Redesigning a minibinder against a bacterial ASCH domain-containing protein

An arginine stands out in this site on a bacterial ASCH domain-containing protein, carrying a positive charge among strands and loops rich in isoleucine, leucine and tyrosine. A 73-residue helical minibinder was changed against it in rounds, each starting from the best design so far, the baseline. All structures and outcomes here were computed, not measured.

Target sequence: MDALIILKEPLDKILSGKKTWEIRGKRCHKRGKIALIESKSGTIVGTAELVDCVGPLTVAEFNKNAKKAGASPLKSKSDFYYEATYAWVLKNAKRFKKPIKYKHKRGVVIWHPVDI

Starting binder: MLERLERIMRGILREFDKSGIEDEKEFKKRAKKLYEEMLKFLKENPDKDIKEFFKENATGFMKELVNLALGIN

This is the structural model for those sequences.
């Protein structure tokens, strides 16, 4: 199963159901069940299903869906982090009862293969 | 142009934060140097895309972060 690293604050929103749009700088073609790694924790904390990829987003499109992204509306294009901004759409996010340790594989930046 | 470069640098820093690498001081030095070289490249090559600069001037882990910020495969 492939895992995605997410910063703690947006990850907590995903796992609580408040955020379904994970904002990234690349279009995603992967679909199905993924593991979720909390950044800087060395642990897998849950799973979700990657069901769609929307973008590139305009400011208007982002702001219309800001709640799904767990974010405040943007003032302008300069508030984006990326040249092209995409929403990786997640559903059925589930936090594990206990975090699972994983070994970070050198040279991998997006998808981390994990044995779960 | 400057707005684009600043957005690119914010994206690189965001991807660095995700990585969990704790050597923040050294990374910030390298990022500042990269930004200065980007400005020089664009001044000297006004008709070229900044992506051409990164193909030649970002290496190692910095290159991976740049690729994520720019959406390069």
């Amino acid at each position: 199963m492939d895992a995605l690293i997410i910063l703690k604050e947006p990850l907590d929103k995903i796992l609580s159901g408040k955020k379904t749009w994970e904002i990234r700088g690349k279009r995603c073609h992967k679909r199905g069940k993924i593991a979720l790694i909390e950044s800087k924790s060395g642990t897998i904390v849950g799973t979700a299903e990657l069901v769609d990829c929307v973008g590139p987003l305009t400011v208007a499109e982002f702001n219309k869906n800001a709640k799904k992204a767990g974010a405040s509306p943007l003032k302008s294009k300069s508030d984006f982090y990326y040249e092209a901004t995409y929403a990786w759409v997640l559903k059925n996010a589930k936090r594990f009862k206990k975090p699972i340790k994983y070994k970070h594989k050198r040279g991998v930046v997006i998808w981390h293969p994990v044995d779960i | 142009m400057l707005e684009r470069l600043e957005r690119i640098m914010r994206g690189i820093l965001r991807e660095f934060d995700k990585s969990g690498i704790e050597d923040e001081k050294e990374f910030k030095k390298r990022a500042k140097k990269l930004y200065e070289e980007m400005l020089k490249f664009l001044k000297e090559n006004p008709d070229k895309d900044i992506k051409e600069f990164f193909k030649e001037n970002a290496t190692g882990f910095m290159k991976e972060l740049v690729n994520l910020a720019l959406g390069i495969n």

Round 1 changed Ala69→Val in the binder's fourth helix, where alanine only grazed target Tyr82 and Glu83. The variant's predicted affinity increased, and it became the baseline. Val69 formed a backbone-to-backbone hydrogen bond with target Glu83. Valine's side chain cannot make that bond, so its bulk probably helped by adjusting how the helix sat.

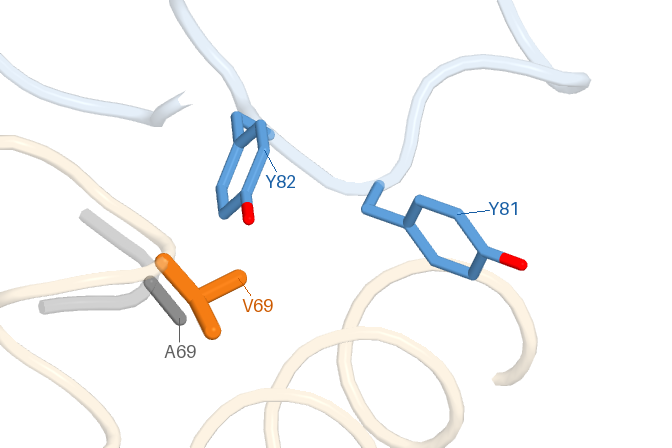
Ala69→Val, with the old side chain gray, the new one orange, and target Tyr81 and Tyr82 blue. Dashes in these pictures mark polar contacts in a single prediction; the text goes by what most predictions agree on, which may be fewer bonds.

Round 2 tried Lys18→Leu in the first helix. The lysine lay against target Leu7 and the like-charged Arg24, and hydrogen-bonded to Tyr82. Relative to the baseline, this made a poorer predicted binder, and it was dropped. Leu18 nestled against target Ile6, Leu7 and Arg24, but binder Arg14 lost its contact with target Leu7 and its bond to Tyr81, ending up near Arg24. That rearrangement may have outweighed the new packing.

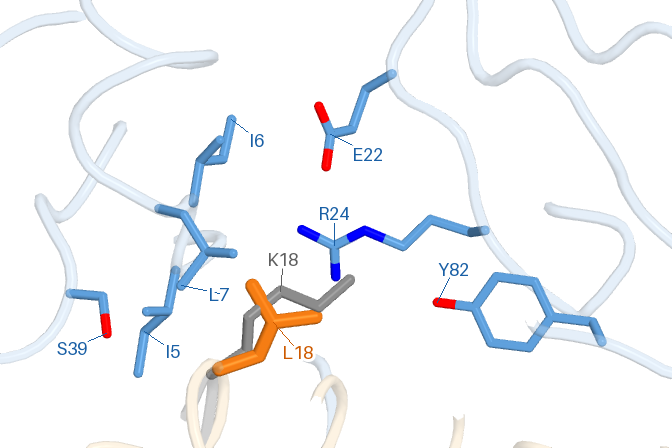
Lys18→Leu beside target Ile6, Leu7, Arg24 and Tyr82.

Round 3 paired Arg14→Met with Asp17→Lys in the same helix. Arg14 touched target Leu7 and hydrogen-bonded to Tyr81, while Asp17 bonded through its backbone to target Ser39. The modelled hold became far looser. Met14 kept only packing against target Tyr81, and Lys17 hardly reached the target. The lost bonds or a positive charge near target Lys40 could have been responsible.

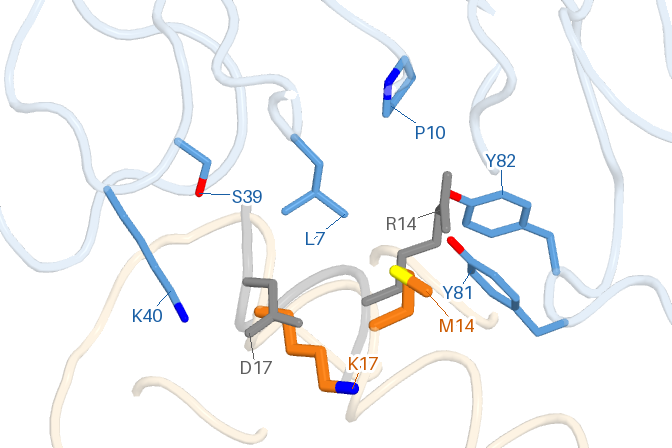
Arg14→Met and Asp17→Lys with target Leu7, Ser39, Lys40 and Tyr81.

Round 4 combined Glu22→Asp, at a binder loop position without lasting target contact, and Asn67→Gly, at a fourth-helix position that brushed target Lys26. Afterward the binder was expected to bind more loosely, so neither was kept. Neither new residue gained a contact, leaving the result unexplained.

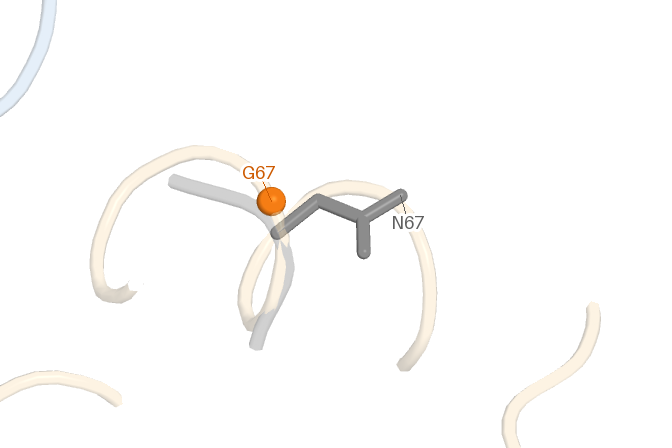
Asn67→Gly, with no target residue near enough to draw.

Round 5 took binder Glu22→Asp alone, again replacing a glutamate with no stable partner. Predicted affinity decreased sharply. Asp22 found no partner either, while hydrogen bonds from binder Arg14 to target Tyr81 and binder Ile72 to target Lys26 disappeared. The effect seemed indirect, and suggested that the aspartate could account for the previous round's loss.

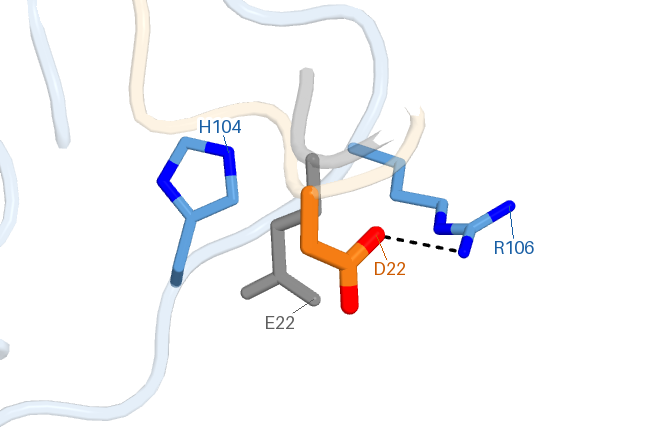
Binder Glu22→Asp near target His104 and Arg106.

Round 6 made Glu64→Gln and Leu70→Tyr in the fourth helix, where the old residues rested on target Val108 and Glu83, respectively. The pair made a far poorer predicted binder than the baseline. The complex could not be modelled reliably, so no contacts were available to explain the loss or assign it to either change.

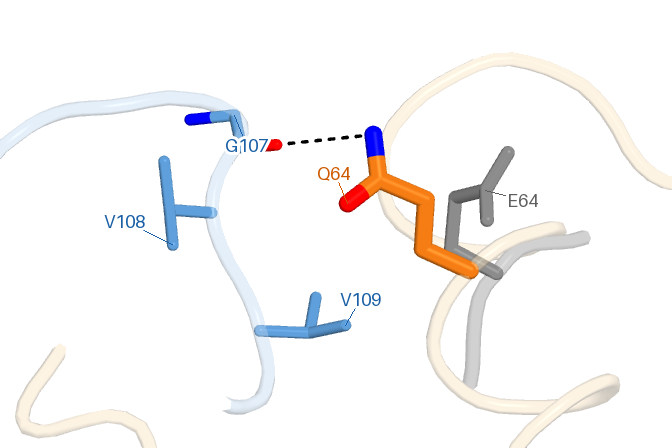
Glu64→Gln with target Gly107, Val108 and Val109.

Round 7 joined Asp17→Leu with Lys18→Leu. Asp17 had its backbone bond to target Ser39, and Lys18 met target Leu7, Arg24 and Tyr82. The computed hold was tighter, and both changes entered the baseline. Leu17 kept the backbone bond and leaned on target Leu7, while Leu18 covered Ile5, Ile6, Leu7 and Arg24. Binder Arg14 gained a salt bridge to target Glu22 and a bond to the backbone of Ile23. Since Leu18 alone had fared worse, Leu17 made the difference in this setting, perhaps by completing a nonpolar patch that seated the helix more favorably.

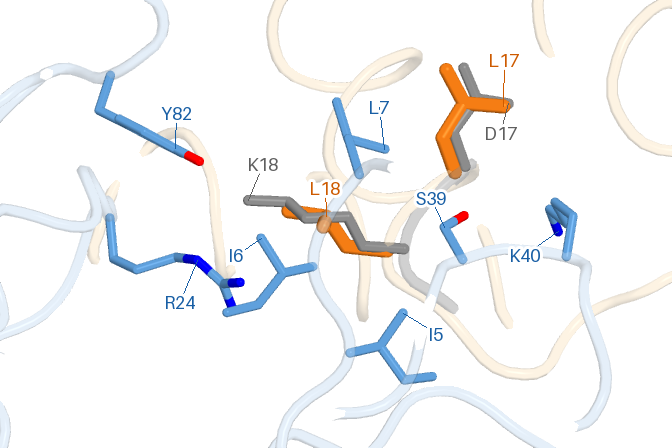
Asp17→Leu and Lys18→Leu against target Ile5, Ile6, Leu7, Arg24 and Ser39.

Round 8 reversed a binder charge with Glu22→Lys, where the glutamate now skimmed target His104. The binder was expected to bind about as before, and the baseline stood. Lys22 made no lasting contact, which probably explained why its charge mattered little.

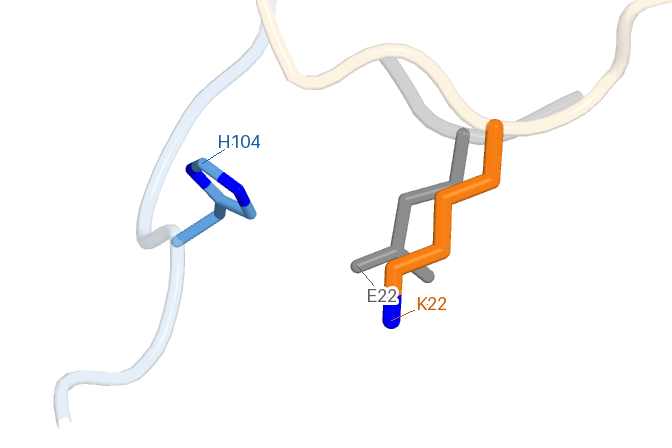
Binder Glu22→Lys near target His104.

Round 9 introduced Met1→Gln and Gly20→Asp. Met1 had no regular partner, and Gly20, in the loop after the first helix, lightly touched target Ile5, His104 and Gly107. Predicted affinity increased, and both were carried forward. Asp20 hydrogen-bonded to target Tyr102 and His112, lay against Tyr102 and Lys105, and paired its backbone with that of Gly107. Gln1 stayed unengaged. A carboxylate accepting hydrogen bonds where glycine offered no side chain was the likelier explanation, though it was not tested alone.

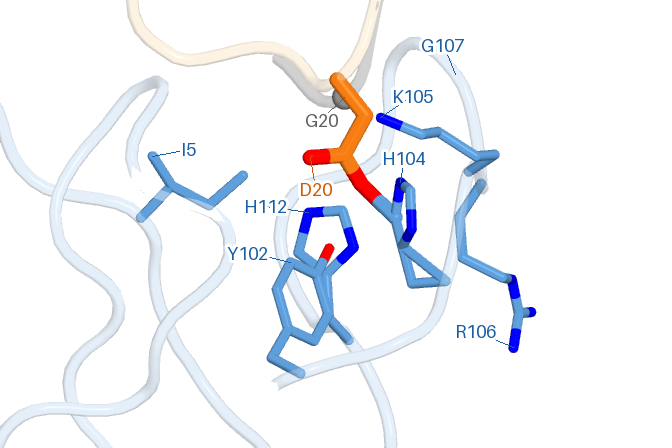
Gly20→Asp among target Tyr102, Lys105, Gly107 and His112.

Round 10 tried Leu68→Tyr and Val69→Phe. Leu68 sat against target Ile110, and Val69 held its backbone bond to target Glu83. Compared with the baseline, this was a much poorer predicted binder, with no dependable placement on the target. Two aromatic rings may have been too bulky for this face of the helix.

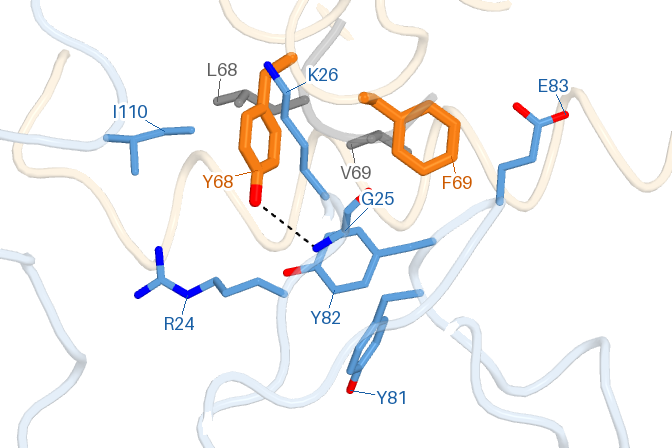
Leu68→Tyr and Val69→Phe with target Lys26, Tyr82, Glu83 and Ile110.

Round 11 made two loop changes, Asp47→Asn and Ile72→Leu. Asp47 had no persistent contact, and Ile72 bonded through its backbone to target Lys26. The modelled hold was neither tighter nor looser, and neither change was adopted. Asn47 remained unengaged and Leu72 kept the bond, as one might expect of a main-chain interaction.

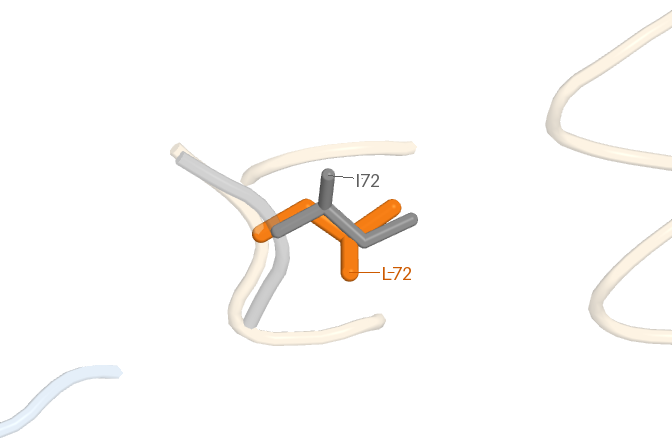
Ile72→Leu, with no target residue within drawing range.

Round 12 combined binder Arg4→Lys and Glu22→Lys. Arg4 formed a salt bridge with target Glu83, and Glu22 by now formed one with target Lys105. Afterward, predicted binding was about the same, leaving the baseline in place. Both bridges vanished, and Lys22 settled against target His104. The bridges may have been worth little, or the new contact may have compensated.

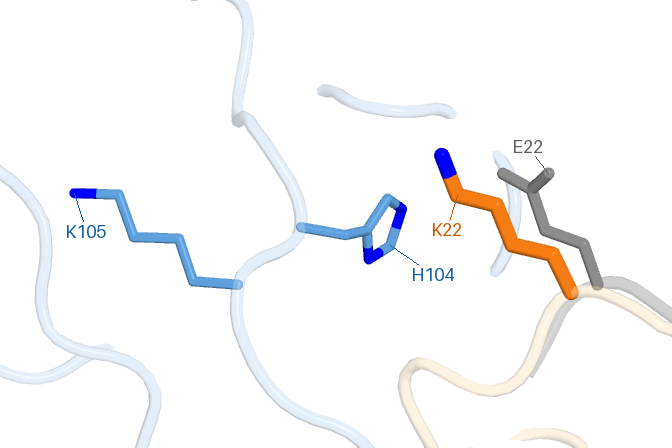
Binder Glu22→Lys beside target His104 and Lys105.

Round 13 tested Leu18→Glu and Leu70→His. Leu18 lay on target Ile6, Leu7 and Arg24, and Leu70 on target Glu83. Computed affinity fell steeply, and no trustworthy bound arrangement emerged. Placing a charge against nonpolar residues was plausibly costly despite the nearby arginine, but the histidine could also have contributed.

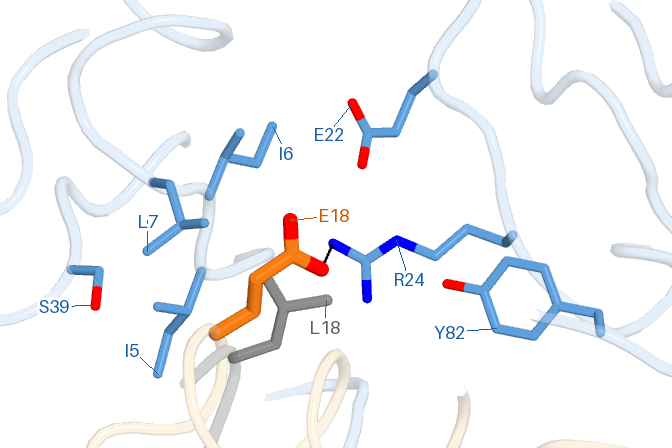
Leu18→Glu with target Ile6, Leu7, Glu22 and Arg24.

Round 14 brought Phe61→Leu in the fourth helix and Gly71→Trp just beyond it. Phe61 had only glancing contact with target Val108, as did Gly71 with target Gly25 and Lys26. The result was a far poorer predicted binder than the baseline. Trp71 pressed against target Lys26, Leu61 had no stable contact, and binder Glu3 lost its grip on target Ser78. Such distant effects suggested that the binder had shifted, through either change or both.

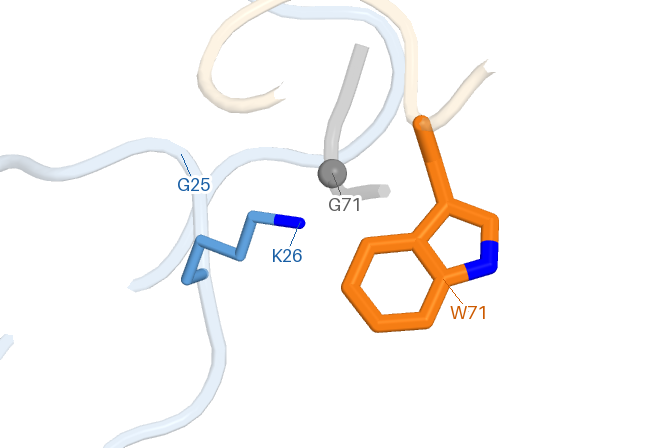
Gly71→Trp beside target Gly25 and Lys26.

Round 15 paired Asp20→Asn with Phe61→Gly. Asp20 bonded to target Tyr102, His112 and Gly107, while Phe61 just reached target Val108. The predicted hold was much looser. Asn20 touched target His104 and made backbone bonds to Gly107 and Val108, but lost Tyr102 and His112. The neutral amide may have suited those partners less well, and glycine may have destabilized the helix.

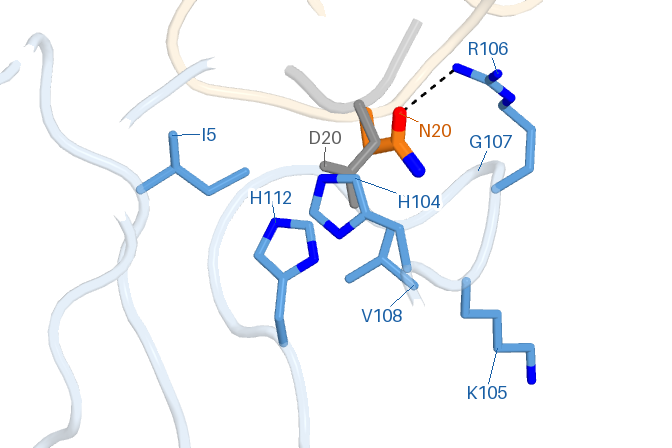
Asp20→Asn among target His104, Gly107, Val108 and His112.

Round 16 changed Gly11→Lys and Leu18→Ser in the first helix. Gly11 grazed target Tyr81, and Leu18 covered target Ile6, Leu7 and Arg24. Afterward the binder was expected to bind far more loosely, and its position was uncertain. Lysine might have crowded the tyrosine, or the small, polar serine might have left the nonpolar patch uncovered.

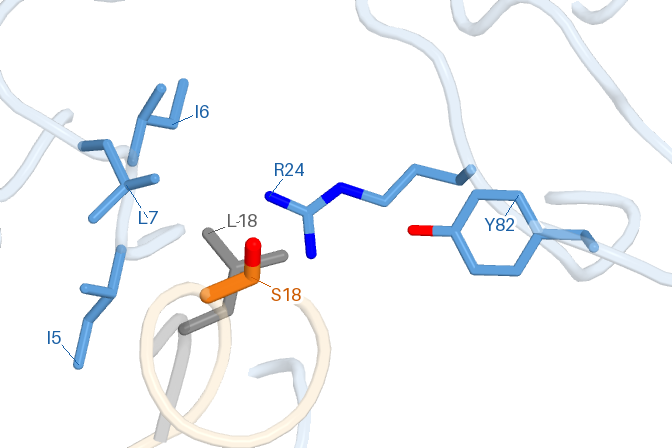
Leu18→Ser with target Ile6, Leu7, Arg24 and Tyr82.

The best design was therefore the round 9 baseline, carrying Met1→Gln, Asp17→Leu, Lys18→Leu, Gly20→Asp and Ala69→Val. It was predicted to bind far better than the start, with a confidently modelled interface.

Final binder: QLERLERIMRGILREFLLSDIEDEKEFKKRAKKLYEEMLKFLKENPDKDIKEFFKENATGFMKELVNLVLGIN

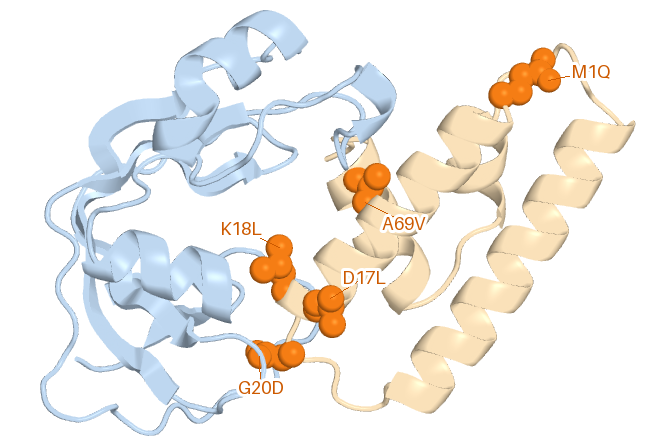
The final complex, with the target pale blue, the binder pale orange, and side chains that differ from the start as orange spheres.

The predictions favored leucines together at binder positions 17 and 18, by target Ile6, Leu7 and Arg24, and an aspartate at 20 reaching target Tyr102 and His112. They favored keeping binder Arg14 between target Glu22, Tyr81 and Tyr82, and medium-sized aliphatic residues at binder positions 68 to 70, by target Ile110 and Glu83. Only Val69 was shown to help as a single change. Lysine at binder positions 4 and 22, asparagine at 47 and leucine at 72 were tolerated.

The predictions argued against aspartate at binder position 22, and against leucine at 18 without its neighbor. On the less certain evidence of paired changes, they also disfavored glutamate or serine at 18, aromatic rings at 68 to 71, and replacing binder Phe61.